User: The target is a thioesterase domain-containing protein from Phascolarctobacterium, and the site spans a helix and neighboring strands. The design is a 66-residue minibinder.

Target: MVEAEKIKAKVSEIYSHNNFMQECGIYIVDMSCGSATVAVKVDPERHANLNGMAHGGLVATLADNATGIAGATIGKRVVTSTIATDFIKGAPVGTTISATSRITHADDRLVTINIEVRDLDNDTLVAKATAAMIVVDTFAGIPEKW

Starting binder: SSKKELQLIMAIFPFAEEFRKAGGNGIKLHVKLHDAMMDLKAQGKTAEEIYETLKAIFEREMAKLN

Structure prediction before any mutation:
């Protein structure tokens, strides 16, 4: 939809200013109302643990970035209160992993989110996470539903 | 420059969406196009050269669905 493309462009512009995301090499690959998917290629020199797998911190960071963006897709600026990540399977260096967030509840104070992290090359589940996010502002021009 | 980079990044979304609507894996195509873009940028390619390559990749992947 043309309207959906305008909203996606607006969210992408907002997150183009997120220096932490840029430093990690994290990028947006999909958005819908209440959901976002981000990806990162696991870099052997920046992202690996001592076993040649994606560092648990990278996995958790990817999940957290997906939550912030999901909030923005419903016009809400959020900050993380809690994020709990259950690590299921390692993702080898050189693979691309994705985190997909889906809002489970939203009001003017709180957003709760489920996140799934997957290895896109091996088609395996890497982690599941849940998050509680605090609403601290709104984004003009992004409706709550679209 | 940064405006051109954002425009290039935003060009990938319609390709991935069209691929998904045709029955393909849109997220995997987006990742493939992003990787190609980063590789071509590291080679010093222009935004126009990068776009043409991404479009060629998209067209090739679309053809595989038929």
């Amino acid at each position: 939809m043309v309207e959906a493309e305008k909203i996606k462009a607006k969210v992408s512009e907002i997150y183009s200013h997120n220096n932490f995301m840029q430093e990690c090499g994290i990028y947006i690959v999909d958005m819908s109302c209440g959901s976002a998917t981000v990806a990162v290629k696991v870099d052997p020199e920046r992202h690996a643990n001592l076993n040649g797998m994606a560092h648990g911190g990278l996995v958790a960071t990817l999940a957290d970035n997906a939550t912030g963006i999901a909030g923005a897709t419903i016009g809400k600026r959020v900050v993380t209160s809690t994020i709990a990540t259950d690590f299921i399977k390692g993702a080898p260096v050189g693979t691309t992993i994705s985190a997909t967030s889906r809002i489970t509840h939203a009001d003017d104070r709180l957003v709760t989110i489920n996140i799934e992290v997957r290895d896109l090359d091996n088609d395996t589940l890497v982690a599941k996470a849940t998050a509680a996010m605090i609403v601290v502002d709104t984004f003009a021009g992004i409706p709550e539903k679209w | 420059s940064s405006k051109k980079e954002l425009q290039l990044i935003m060009a990938i979304f319609p390709f991935a969406e069209e691929f998904r609507k045709a029955g393909g894996n849109g997220i995997k195509l987006h990742v493939k196009l992003h990787d190609a873009m980063m590789d071509l940028k590291a080679q010093g390619k222009t935004a126009e050269e990068i776009y043409e390559t991404l479009k060629a990749i998209f067209e090739r992947e679309m053809a595989k669905l038929n």

How do they meet?

Reply: Every structure and outcome here comes from a prediction model, with no binding measured. On the binder's first helix, Leu6 rests against target Glu13, Met10 against target Ala9, and Phe13 against target Ile28, Val29 and Met31.

On its second helix, Ile27, Val31 and His34 lie against target Leu120, Thr96 and Tyr27, respectively. Binder Lys28 hydrogen-bonds to the target's Leu120 backbone and forms a salt bridge with its Asp123. Binder His30 hydrogen-bonds to the backbone of target Ile28 and Val29.

User: The first step changes binder histidine 34 to isoleucine. What happens?

Reply: The design is predicted to bind far worse. Both side chains touch target Tyr27, but a branched aliphatic group may suit that aromatic ring less well than histidine's flat, polar ring does.

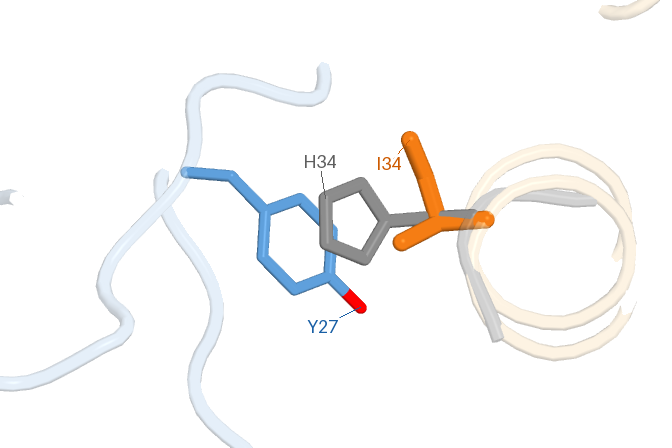
Histidine 34 (gray) to isoleucine (orange), with target Tyr27 (blue). In every panel, a dashed line is a polar contact in that particular model; the text goes by what most predictions agree on, which may be fewer bonds.

User: What about binder threonine 46 to serine?

Reply: Predicted binding is about the same, so the start remains the baseline. This loop position has no lasting target contact with either residue.

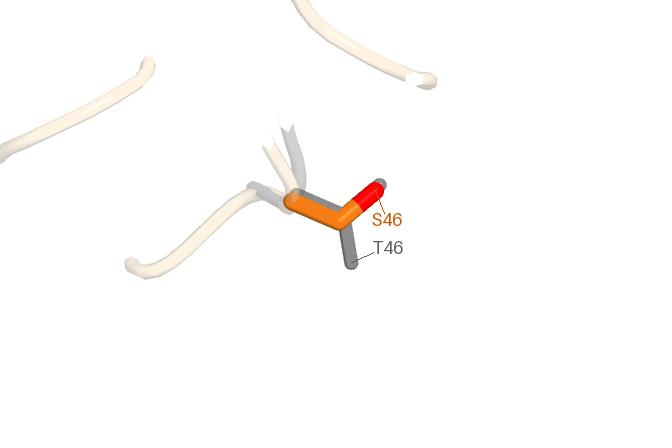
Threonine 46 to serine, with no target residue nearby.

User: And binder histidine 34 to phenylalanine?

Reply: That is a poorer predicted binder. Phenylalanine still lies against target Tyr27, so an aromatic ring alone seems insufficient. Histidine's smaller size or polar nitrogens may matter.

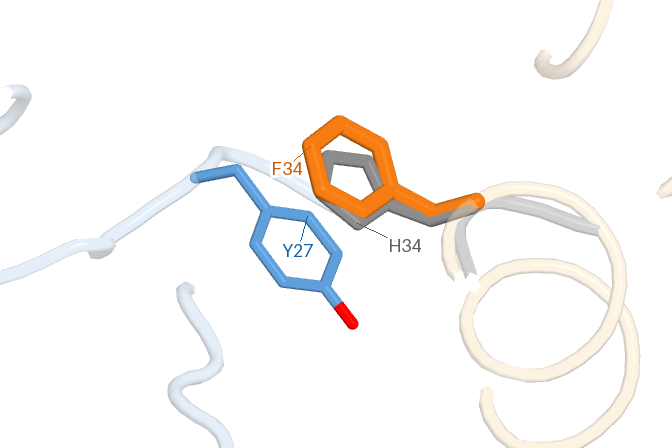
Histidine 34 to phenylalanine, beside target Tyr27.

User: How does binder valine 31 to serine fare?

Reply: It is predicted to diminish binding. Packing against target Thr96 gives way to a hydrogen bond with target Tyr27, and binder Leu6 picks up target Ser12. A hydrogen bond that competes with water may not repay the loss of valine's nonpolar contact.

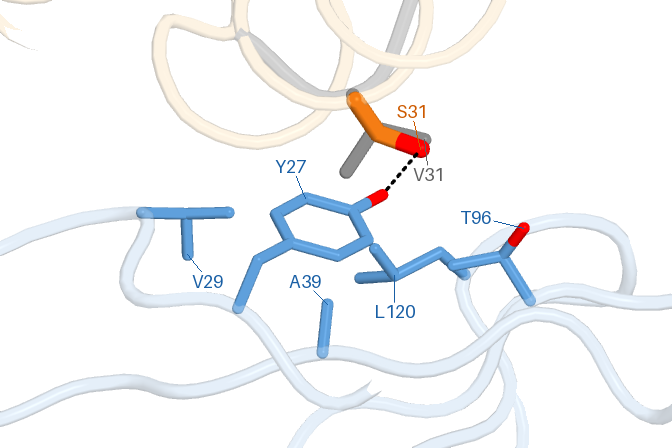
Valine 31 to serine, among target Tyr27, Val29, Ala39, Thr96 and Leu120.

User: What does binder histidine 34 to glutamine do?

Reply: It brings a predicted loss. Glutamine keeps the contact with target Tyr27 and offers polar groups without a ring, which suggests that polarity alone cannot replace histidine either.

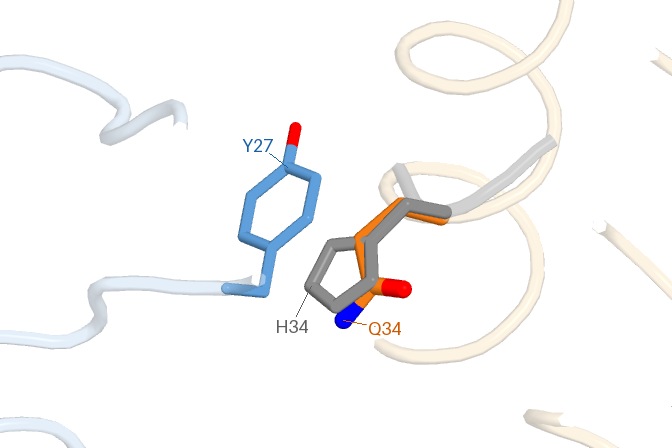
Histidine 34 to glutamine, beside target Tyr27.

User: And binder aspartate 35 to asparagine?

Reply: This substitution is inferior by the score. From the second helix, either residue only grazes target Tyr27, Lys41 and Thr96. Removing the negative charge could weaken an attraction to that lysine, but the contacts show no clear cause.

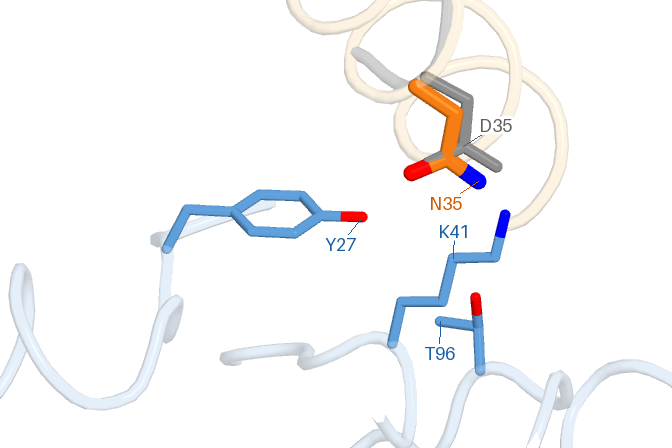
Aspartate 35 to asparagine, near target Tyr27, Lys41 and Thr96.

User: What comes of binder phenylalanine 13 to glutamine?

Reply: It is predicted to bind worse. The ring sits against target Ile28, Val29 and Met31, whereas glutamine merely brushes target Glu5 and Lys8. Uncovering that hydrophobic patch is the likely cost.

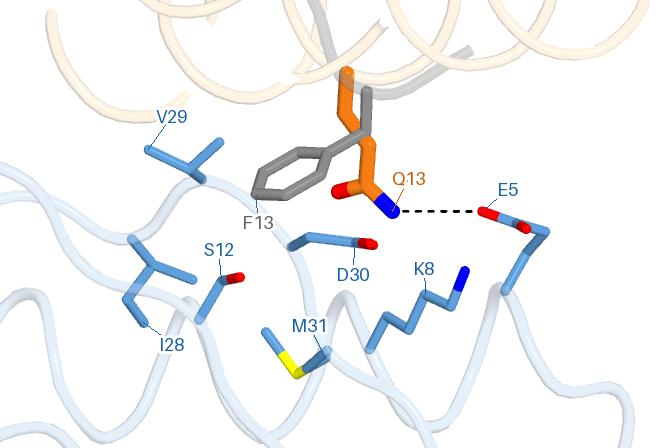
Phenylalanine 13 to glutamine, with target Glu5, Lys8, Ser12, Ile28, Val29, Asp30 and Met31.

User: How about binder methionine 10 to isoleucine?

Reply: This is a better predicted binder, and it becomes the baseline. Both residues touch target Ala9. Isoleucine has fewer rotatable bonds, so it may give up less freedom when settling against that small side chain.

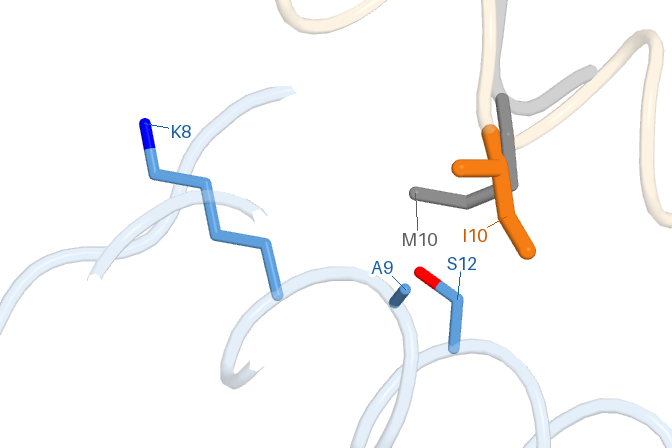
Methionine 10 to isoleucine, near target Lys8, Ala9 and Ser12.

User: On that baseline, what does binder aspartate 35 to asparagine do?

Reply: It is about level by the score and is not kept. Either residue now skims only target Tyr27. The absence of target Lys41 from these contacts might explain why the charge matters less here.

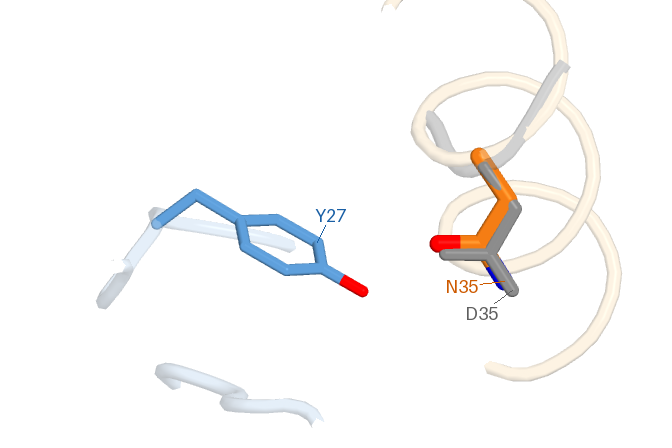
Aspartate 35 to asparagine, near target Tyr27.

User: And binder isoleucine 9 to glutamine?

Reply: The substitution is predicted to boost binding and joins the baseline. Neither residue at this first-helix position holds a target contact, but neighboring Ile10 gains one with target Ser12. Glutamine suits helices and water, so the benefit may be indirect.

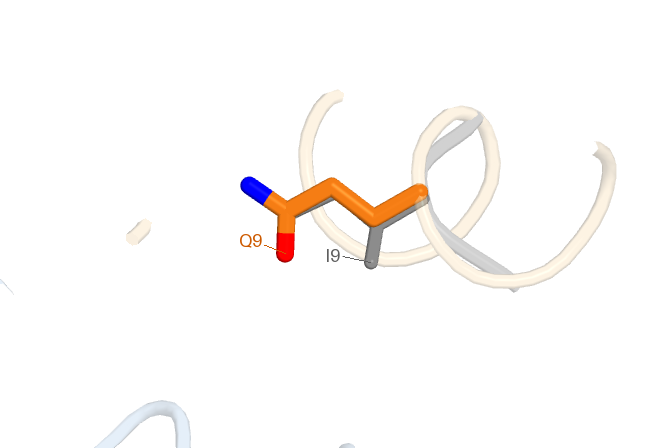
Isoleucine 9 to glutamine, with no target residue nearby.

User: How does binder threonine 46 to serine fare in this background?

Reply: Predicted binding is essentially unchanged, so threonine stays. The loop residue still makes no sustained contact, and a new one between binder Leu6 and target Ser16 brings no evident benefit.

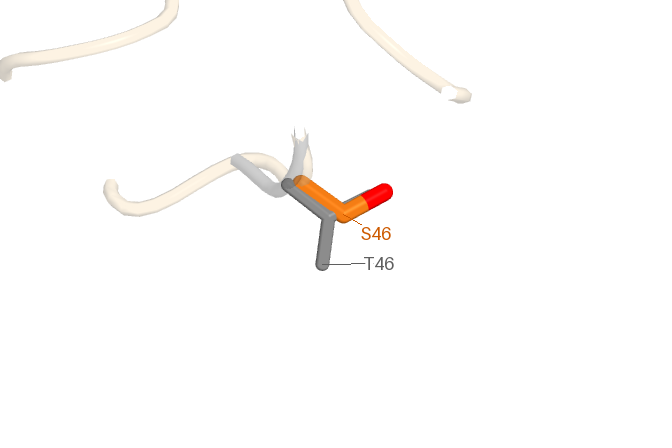
Threonine 46 to serine, with no target residue in range.

User: What about binder methionine 38 to glutamate?

Reply: There is no clear predicted gain or loss, and the baseline stands. Neither side chain engages the target from this second-helix position, which may be why the charge is tolerated.

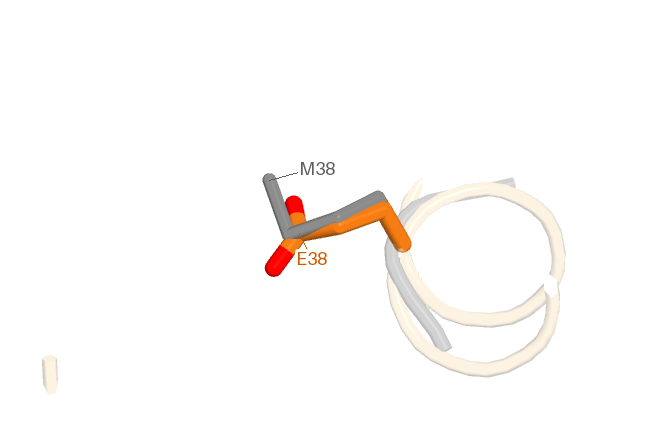
Methionine 38 to glutamate, with no target residue nearby.

User: And binder histidine 34 to isoleucine on the current baseline?

Reply: The result is a poorer predicted binder. Contact with target Tyr27 persists, and binder Leu6 adds target Ser16. The preference for histidine thus holds in both backgrounds, though the contacts alone do not explain it.

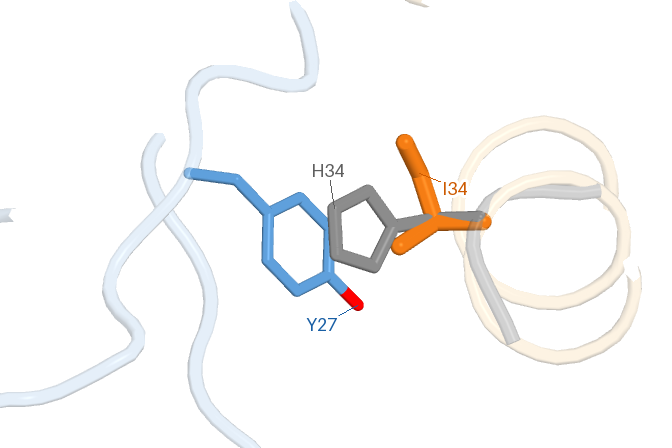
Histidine 34 to isoleucine, beside target Tyr27.

User: What follows from binder isoleucine 12 to methionine?

Reply: This step is superior by the score and sets a new baseline. Neither residue has a stable target contact, but adjacent Phe13 gains target Asp30, while binder Ile27 loses target Leu120. An unbranched side chain on the first helix may let the neighboring ring settle more favorably.

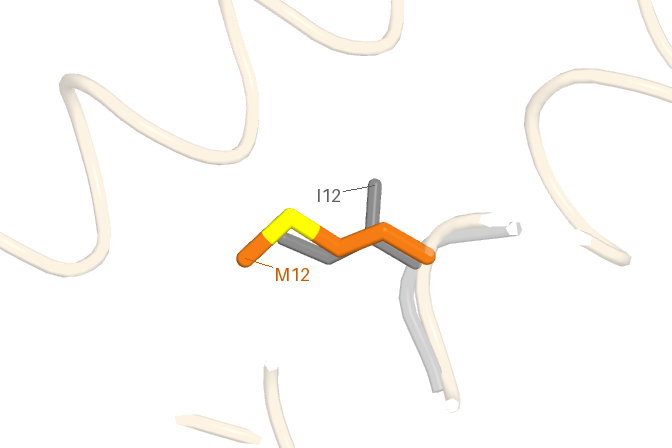
Isoleucine 12 to methionine, with no target residue nearby.

User: How about binder leucine 6 to lysine?

Reply: It brings a large predicted loss. Leucine lies along target Ser12, Glu13 and Ser16, and lysine trades that packing for a salt bridge with the glutamate. Binder Phe13 also loses target Lys8, although binder Ile27 regains target Leu120. The charge pair apparently cannot replace a snug fit against the target helix.

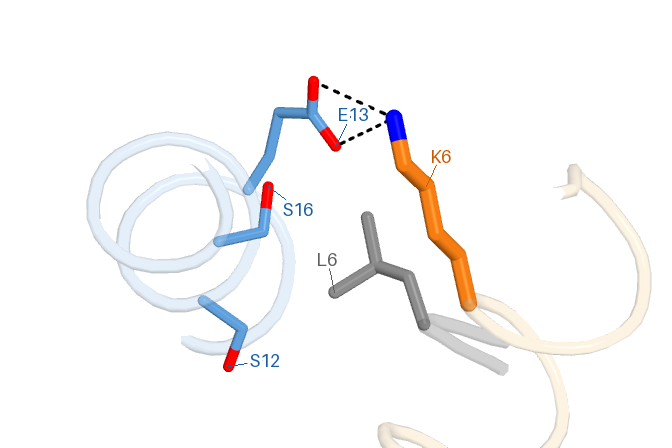
Leucine 6 to lysine, beside target Ser12, Glu13 and Ser16.

User: And binder leucine 6 to methionine?

Reply: It is predicted to bind worse, so leucine stays. Methionine touches the same target residues, Ser12, Glu13 and Ser16, but binder Phe13 loses target Asp30. Like lysine, methionine is long and flexible, which suggests that leucine's compact, branched shape matters.

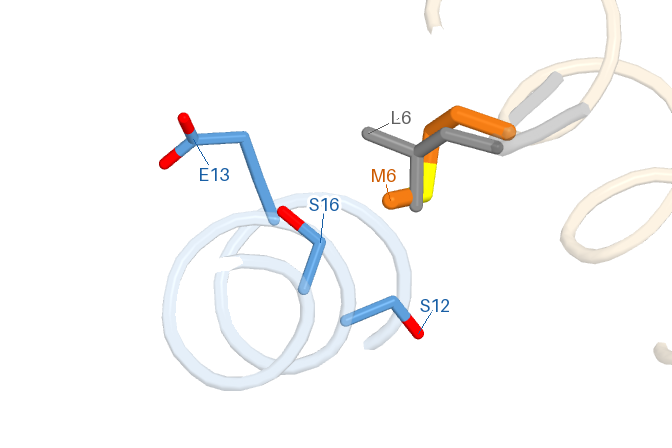
Leucine 6 to methionine, beside target Ser12, Glu13 and Ser16.

User: Which design is best overall?

Reply: It carries isoleucine 9 to glutamine, methionine 10 to isoleucine and isoleucine 12 to methionine. It is a far better predicted binder than the start, with a confidently modelled interface.

Final binder: SSKKELQLQIAMFPFAEEFRKAGGNGIKLHVKLHDAMMDLKAQGKTAEEIYETLKAIFEREMAKLN

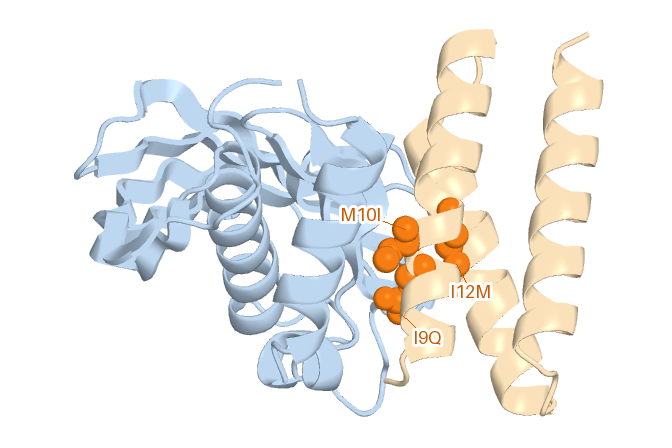
The final complex, with the target pale blue, the binder pale orange and the substituted side chains as orange spheres.

User: What does this target want from a binder?

Reply: On the binder's first helix, the predictions favor branched nonpolar side chains facing the target helix: Leu6 against target Ser12, Glu13 and Ser16, and Ile10 against target Ala9 and Ser12. They also favor the Phe13 ring over target Ile28, Val29 and Met31. Binder Gln9 and Met12 are preferred to isoleucines, probably for indirect reasons.

On the second helix, they favor nonpolar Val31 against target Thr96 and the polar ring of His34 against target Tyr27. Binder Ile27 ends up against target Val29 and Thr37, while binder Lys28 and His30 supply hydrogen bonds to the target backbone, and the lysine pairs with target Asp123. No step tests those three binder positions.

The predictions argue against trading packing for an isolated hydrogen bond or salt bridge, placing long flexible chains at binder position 6, putting glutamine in place of Phe13, or replacing His34 with a residue that merely keeps its contact.